User: How can an antibody grip a surface where small hydrophobic patches lie among charged side chains and exposed backbone? The target is a GST N-terminal domain-containing protein from the Parcubacteria group.

Target: MLTLYLQPFCHYCERVLRFISEHELSVHTKDISREASVATELIALGGKRQVPYLIDETAGVSMYESADIIEYLKTHYVH

Starting Fv: VH: EVQLLESGPELVRLGASVKVSCKASGYTFEDDVMYWVKQSHGKSLEWIGYILPLSGKASYNQKFKGKATLTVDKSSSTAFMHLNSLTSEDSAVYYCARSDFEGYENIAMAYWGQGTSVTVSS VL: DIVMTQAAPSVPVTPGESVSISCRSSKSFSKYQRDPQLYWFLQRPGQSPQLLIYRVSNRFSGVPDRFSGSGSGTAFTLRISKVEAEDVGVYYCMQKLLRIITFGGGTKLDVK

In silico complex, binder last:
């Protein structure tokens, strides 16, 4: 299961979302601006108040940086 | 200045339960992550779980699921760990530890309580 | 399960010497985890653990610059230059990988 932490008006988040849409990937999204508890969850997992942040629960991998996220998704989820 | 004050030593019977408290002061309780750590005599540190005070949501080491329950009381800025069905294996010092901010970074287990000794007797 | 191994349970040292303490994880940080959550703690005799290093190489506030951390992948090192008497204690590494937090077995610094 893939989860992407993001917020509105985030240029780098939009890049990742566009990639996800173009390749029809299944990714659950969490908006850190809607609830303070979502931001705290992000910080507890990743250690930084920074978006976008991707979690691949099945692989046990997580990452910041939109370029890394896109490369990861491309390598592991796009055929 | 003391920032995490844990409850005092506990001598408890085999099969009973115990509740350890960790009172935070000098910081906004909801902004941190609260971690709980076990240290058996002469052994390493072992992570039990953490709790997010803002939501009350806890995450556990699989080994401690069913053994430990983490809760918070926001009004008293206190975190609690409940241990059930105590055995001799549960005799240990139990620490609370909290995160801290440094710039944009949240630093895990930056500050530690003094520890609570739990001794399980027959 | 993730295992953090500190192969040396004890390291003897003379004050003024430098020492390195090693830590190895059974699960590598991914190449995508550019700032791995690898921590070092010191537990002095009779005291609670205290944070020394976070995210591999960052000294926590108030930690002397004789402490430094390095490593990548599965292999990490804490270096203590010019060891002082107050550096005695047990040093623990810790890996945080998503929701999983794992401590190493500890390395006792035995100051002669």
């Amino acid at each position: 299961m893939l989860t992407l932490y993001l917020q509105p008006f985030c240029h780098y988040c939009e890049r990742v979302l566009r990639f996800i849409s173009e390749h029809e990937l299944s990714v659950h999204t969490k908006d850190i601006s809607r609830e303070a508890s979502v931001a705290t969850e992000l910080i507890a997992l990743g250690g930084k108040r920074q978006v976008p942040y991707l979690i691949d629960e099945t692989a046990g991998v997580s990452m910041y940086e939109s370029a890394d996220i896109i490369e990861y998704l491309k390598t592991h989820y796009v055929h | 200045e003391v920032q995490l004050l844990e409850s005092g030593p506990e001598l408890v019977r085999l099969g009973a339960s115990v509740k350890v408290s960790c009172k935070a002061s000098g910081y906004t309780f909801e902004d941190d992550v609260m971690y709980w750590v076990k240290q058996s005599h002469g052994k390493s540190l072992e992570w039990i779980g953490y709790i997010l005070p803002l939501s009350g949501k806890a995450s556990y080491n699989q080994k401690f699921k069913g053994k430990a329950t983490l809760t918070v009381d926001k009004s008293s800025s206190t975190a609690f760990m409940h241990l059930n069905s105590l055995t001799s294996e549960d005799s240990a010092v139990y620490y609370c530890a909290r995160s801290d901010f440094e710039g944009y970074e949240n630093i895990a287990m930056a500050y530690w309580g003094q520890g609570t000794s739990v001794t399980v007797s027959s | 399960d993730i295992v953090m191994t500190q192969a040396a349970p004890s390291v003897p040292v003379t004050p003024g010497e430098s020492v390195s303490i090693s830590c190895r994880s059974s699960k590598s940080f991914s190449k995508y985890q550019r700032d791995p959550q690898l921590y070092w703690f010191l537990q002095r005799p009779g005291q609670s653990p205290q944070l020394l290093i976070y995210r591999v190489s960052n000294r926590f506030s108030g930690v002397p610059d004789r402490f430094s951390g390095s490593g990548s992948g599965t292999a990490f090192t804490l270096r203590i230059s010019k060891v002082e008497a107050e550096d005695v204690g047990v040093y623990y590494c810790m890996q945080k990988l998503l929701r999983i937090i794992t401590f190493g077995g500890g390395t006792k610094l035995d100051v002669k």

Expert: It has to match greasy patches while giving nearby polar groups partners in place of water. All structures and binding effects here come from computation, not experiment. Numbering runs sequentially along each chain rather than following an antibody scheme.

User: What does VL Q37R do?

Expert: Predicted binding is greatly reduced. In CDR-L1, Gln37 hydrogen-bonds to the backbone of target Leu45. With arginine the complex cannot be placed reliably, so a poor fit for the longer, charged side chain is only an inference.

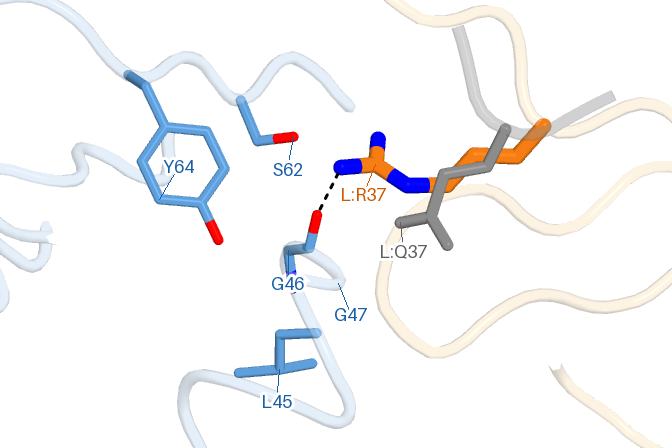
VL Q37R near target Leu45, Gly46 and Gly47, with the old side chain gray, the new one orange and target residues blue. Only one of the repeated predictions is pictured each time, with dashes for its possible hydrogen bonds; the description keeps to bonds found in a majority of the models.

User: And VH Y104W, in CDR-H3?

Expert: Predicted binding is essentially unchanged. Both residues make a backbone-to-backbone hydrogen bond with target Arg49. Tryptophan also rests against that arginine, and VL Lys31 gains a salt bridge to target Glu71, without evident benefit. Tyrosine stays.

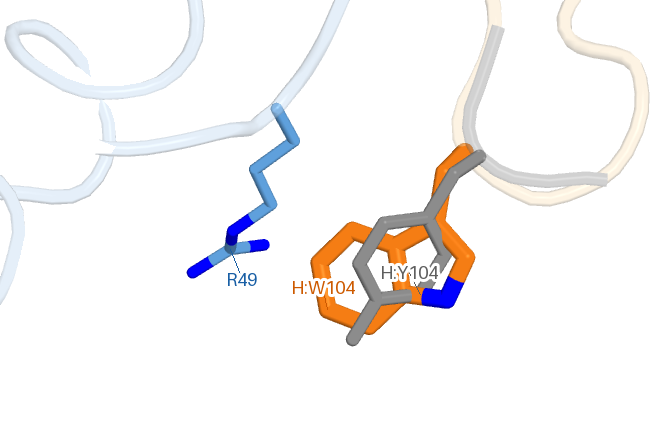
VH Y104W beside target Arg49.

User: What about VH N106S, in the same loop?

Expert: Predicted binding is improved, and this becomes the parent sequence, the design that further steps build on. Serine keeps asparagine's backbone hydrogen bond to target Gly47 but trades packing against target Ile43 for packing against Gly47. A smaller side chain may sit more comfortably against this target loop.

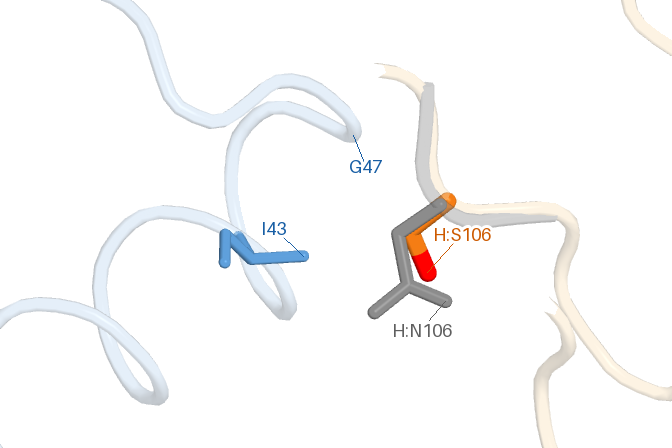
VH N106S with target Ile43 and Gly47.

User: How does VL R34T fare?

Expert: It is far inferior by the score. Arg34 in CDR-L1 forms a salt bridge with target Asp68, which the short, neutral threonine hardly reaches. VL Gln37 also loses its backbone partner, while VH Glu105 gains contact with target Lys48. The missing charge pair is a likely cost.

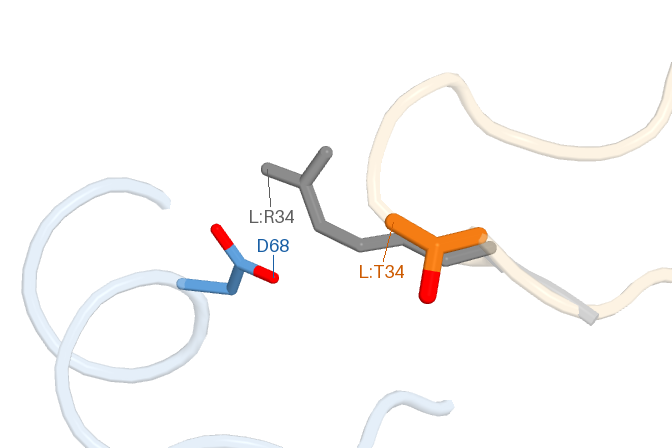
VL R34T beside target Asp68.

User: What happens with VL L98K?

Expert: It is predicted to diminish binding sharply. Leu98 in CDR-L3 lies against target Ile55 and Gly60, on the strands. The lysine variant has no dependable modelled arrangement, but burying a charge on that nonpolar patch would plausibly be costly.

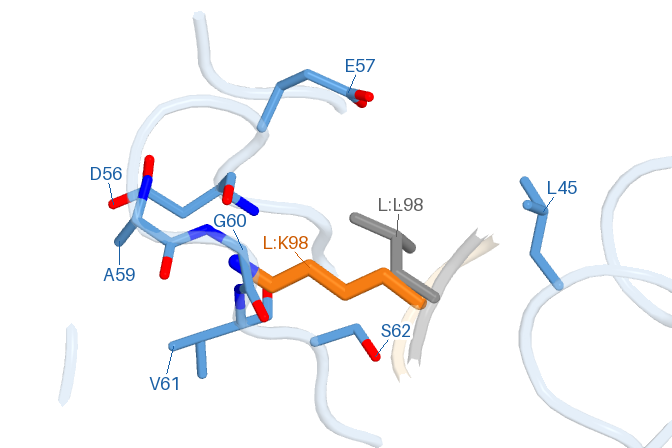
VL L98K laid onto the earlier pose, near target Leu45, Glu57 and Gly60.

User: And VH L52M, in CDR-H2?

Expert: Predicted binding is reduced, so leucine stays. Both side chains lean on target Thr40 and Glu41 in a helix, although VL Lys96 now loses its hydrogen bond to the backbone of target Leu45. The local contacts do not explain the difference.

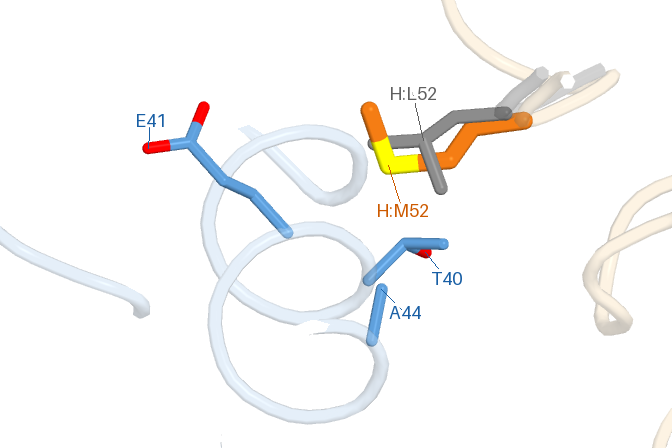
VH L52M with target Thr40, Glu41 and Ala44.

User: What do VH F29S, F101M and Y104T do together?

Expert: They are predicted to boost binding, and all three enter the parent sequence. Position 29 in CDR-H1 has no persistent target contact before or after. Methionine takes over phenylalanine's hydrophobic contact with target Ile43, and Thr104 keeps the backbone bond to target Arg49.

Elsewhere, VH Asp31 gains a hydrogen bond to target Thr40, packing with Ile43 and a salt bridge to Arg49. VH Leu54 leaves target Ser37, and VL Gln37 loses its bond to target Leu45. Removing aromatic bulk may let Asp31 approach, but no single substitution can take the credit.

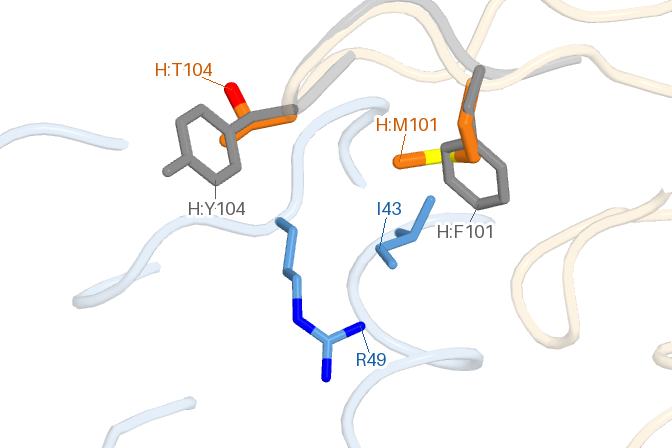
VH Y104T and F101M with target Ile43 and Arg49.

User: What about VH S55N?

Expert: The score is about level, so serine remains. In CDR-H2, Ser55 only grazes target Ser37. The longer asparagine makes fuller contact, which appears to add little.

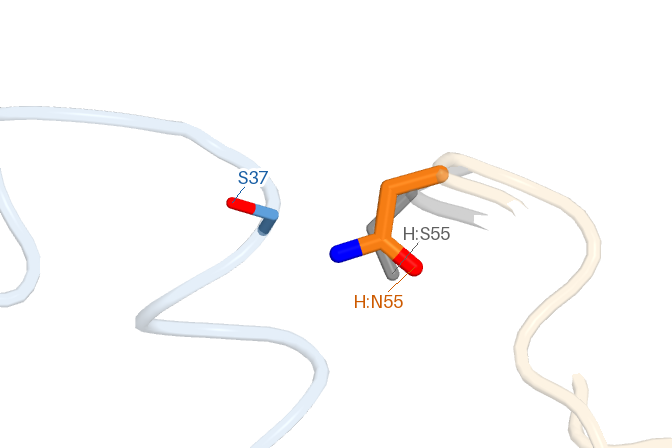
VH S55N beside target Ser37.

User: How does VL Y32R compare?

Expert: Predicted binding is greatly reduced. The CDR-L1 tyrosine spreads across target Met63, Asp68, Glu71 and Tyr72, whereas arginine retains only Met63. Despite its acidic residues, this patch seems to suit a broad ring better than a flexible cation.

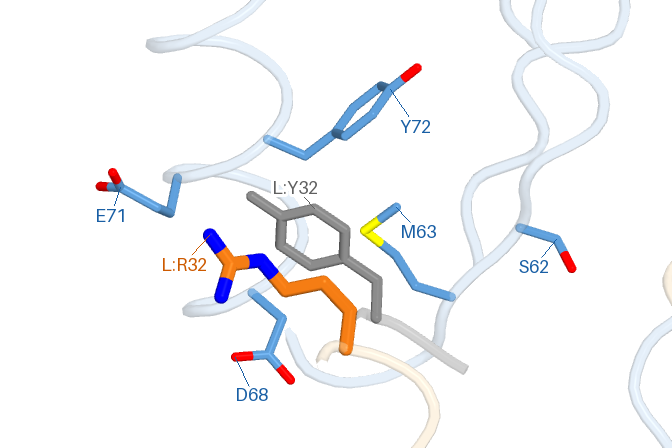
VL Y32R with target Met63, Asp68, Glu71 and Tyr72.

User: And VH E105N?

Expert: Predicted binding is about the same, and glutamate is kept. Either residue at this CDR-H3 position just brushes target Gly47 and Lys48, suggesting that the negative charge contributes little.

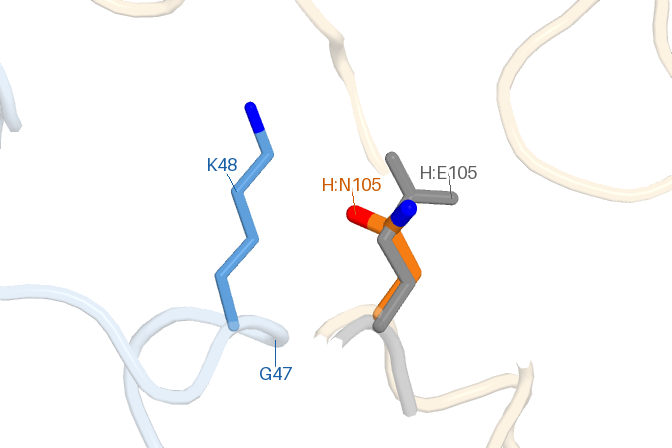
VH E105N near target Gly47 and Lys48.

User: What comes of combining VH E30M, VH L52I and VL L98A?

Expert: This step is inferior by the score. Glu30 skims target Thr40, and methionine skims Ala36 as well. Ile52 retains target Thr40 and Glu41, and VH Leu54 regains target Ser37. Ala98 exchanges leucine's packing against target Ile55 and Gly60 for faint contacts with Ala44, Leu45, Tyr53 and Ile55. An underfilled hydrophobic patch is a plausible cause, though it is not isolated here.

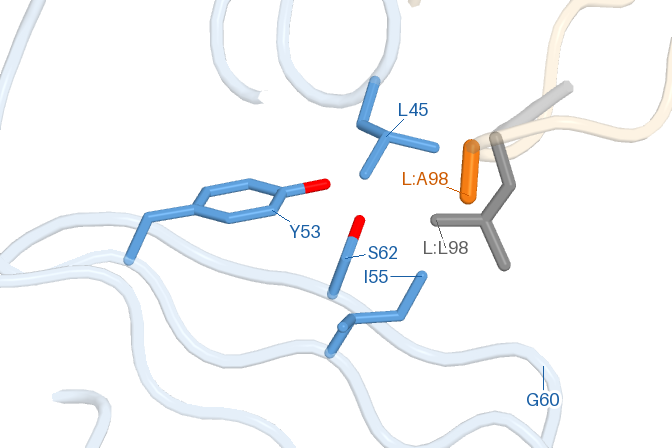
VL L98A with target Leu45, Tyr53, Ile55 and Gly60.

User: What does VH T104D do?

Expert: It leaves predicted binding effectively unchanged, so threonine stays. Aspartate preserves the backbone hydrogen bond to target Arg49 and adds packing there, but no salt bridge. A main-chain interaction would explain why such different side chains are tolerated.

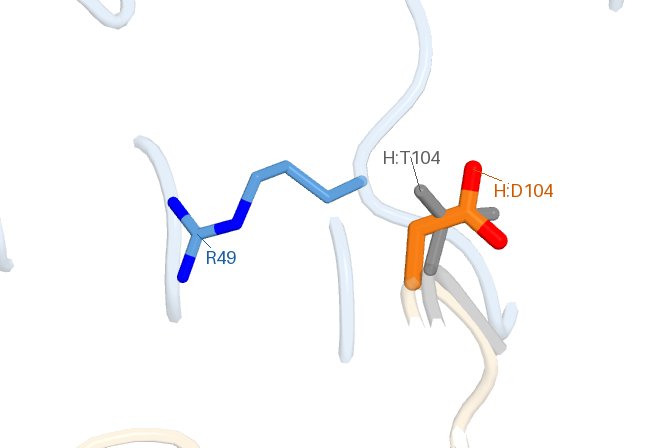
VH T104D beside target Arg49.

User: And VL L97G, in CDR-L3?

Expert: It is superior by the score and joins the parent sequence. Leu97 makes only glancing contact with target Gly60, and glycine has no lasting contact. Neighbouring VL Leu98 moves from target Gly60 to Leu45 while keeping Ile55. VH Asp31 loses its hydrogen bond to target Thr40, and VL Asp35 its packing with target Lys48. Glycine may free the loop to seat Leu98 better.

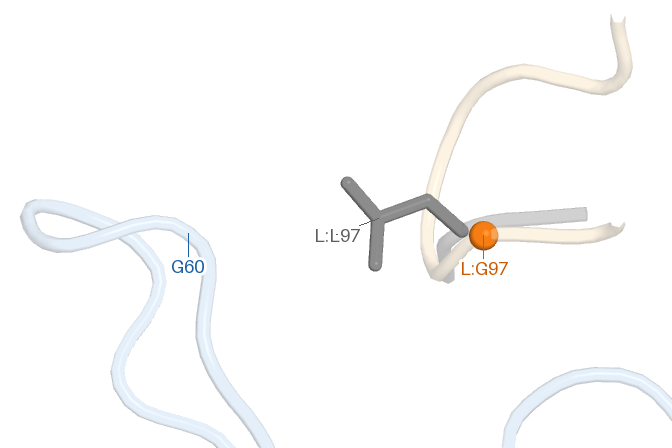
VL L97G near target Gly60.

User: How about VH L52T with VL R34Y and L98I?

Expert: Predicted binding is greatly reduced, and the Fv shifts on the target. VH position 52 moves from target Glu41 to a hydrogen bond with the Gly47 backbone. VL position 34 swaps its salt bridge with target Asp68 for packing against Ile70, and VL position 98 leaves target Leu45 and Ile55 for Met63 and Asp68.

VH Lys57, VH Met101 and VL Tyr32 lose target Glu41, Ile43 and Asp68, respectively. Losing Arg34 may again matter, but the three effects cannot be separated.

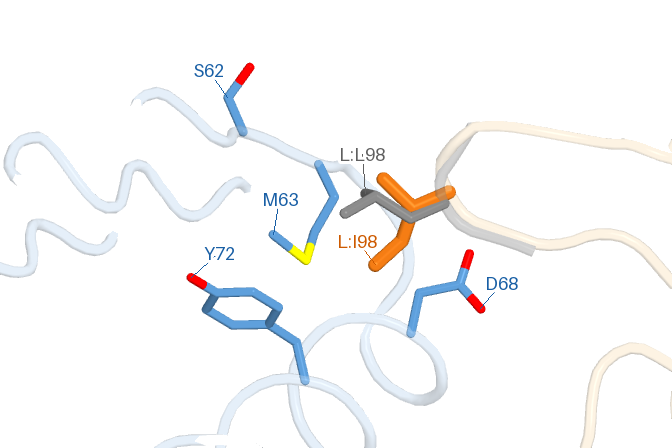
VL L98I with the old binder laid onto the new pose, near target Met63, Asp68 and Tyr72.

User: What about VH V33I with VL K31P and G97L?

Expert: The combination is predicted to diminish binding severely. In CDR-H1, Ile33 adds target Ile43 to valine's contact with Ala44. Pro31 loses lysine's salt bridge to target Glu71, and position 97 still has no stable contact. The binder shifts, separating VH Lys57 from target Glu41 and VL Leu98 from target Leu45. Proline and the loss of glycine could both constrain the loops, though neither is tested alone in this step.

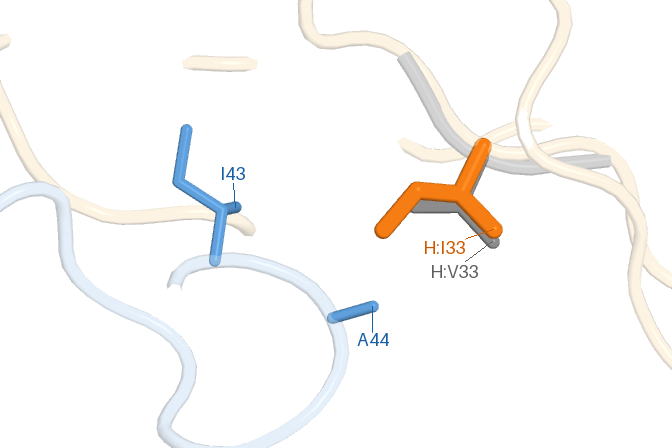
VH V33I with target Ile43 and Ala44.

User: And VH D31Y?

Expert: Predicted binding is roughly unchanged, so aspartate remains. In CDR-H1, Asp31 touches target Ile43 and forms a salt bridge with Arg49, while tyrosine lies across Thr40, Ile43 and Arg49. Broader packing may offset the lost charge pair.

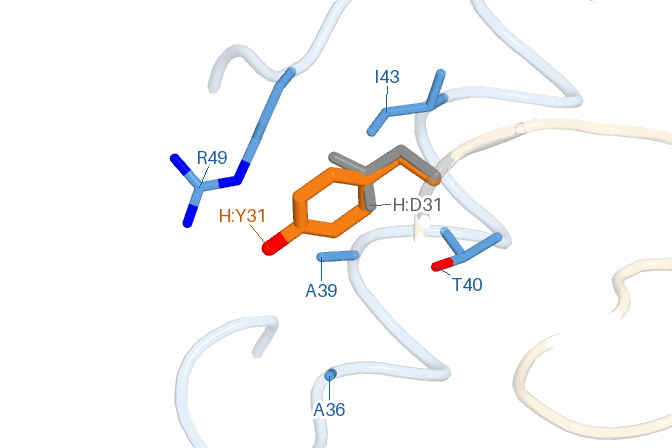
VH D31Y with target Thr40, Ile43 and Arg49.

User: Which design comes out best overall?

Expert: The one carrying VH F29S, F101M, Y104T and N106S with VL L97G. It is far superior to the start by the score, and its interface is predicted with confidence.

Final Fv: VH: EVQLLESGPELVRLGASVKVSCKASGYTSEDDVMYWVKQSHGKSLEWIGYILPLSGKASYNQKFKGKATLTVDKSSSTAFMHLNSLTSEDSAVYYCARSDMEGTESIAMAYWGQGTSVTVSS VL: DIVMTQAAPSVPVTPGESVSISCRSSKSFSKYQRDPQLYWFLQRPGQSPQLLIYRVSNRFSGVPDRFSGSGSGTAFTLRISKVEAEDVGVYYCMQKGLRIITFGGGTKLDVK

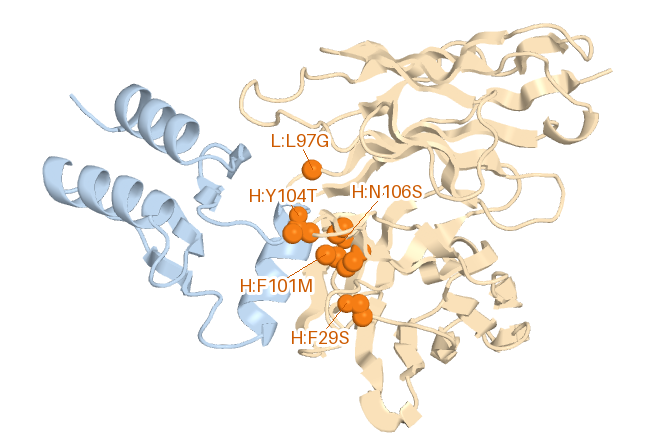
The whole final complex, with the target pale blue, the binder pale orange and side chains that differ from the start as orange spheres.

User: So what does this target want from a binder?

Expert: The predictions most clearly favor three VL side chains: aromatic Tyr32 over target Met63, Asp68 and Tyr72, cationic Arg34 paired with target Asp68, and hydrophobic Leu98 against target Leu45 and Ile55, with glycine preceding it. Around them, VL Lys31, Asp35 and Arg99 and VH Lys57 form modelled salt bridges with target Glu71, Lys48, Glu57 and Glu41, respectively, though none is tested alone.

In VH, they favor leucine at 52, nonpolar contact with target Ile43 and Ala44, and backbone hydrogen bonds from positions 104 and 106 to target Arg49 and Gly47, with a small serine at 106. VH positions 31, 55, 104 and 105 tolerate the alternatives tried. The predictions argue against putting a positive charge at VL 32 or 98, removing it from VL 34, or combining substitutions that pull the Fv away from these contacts.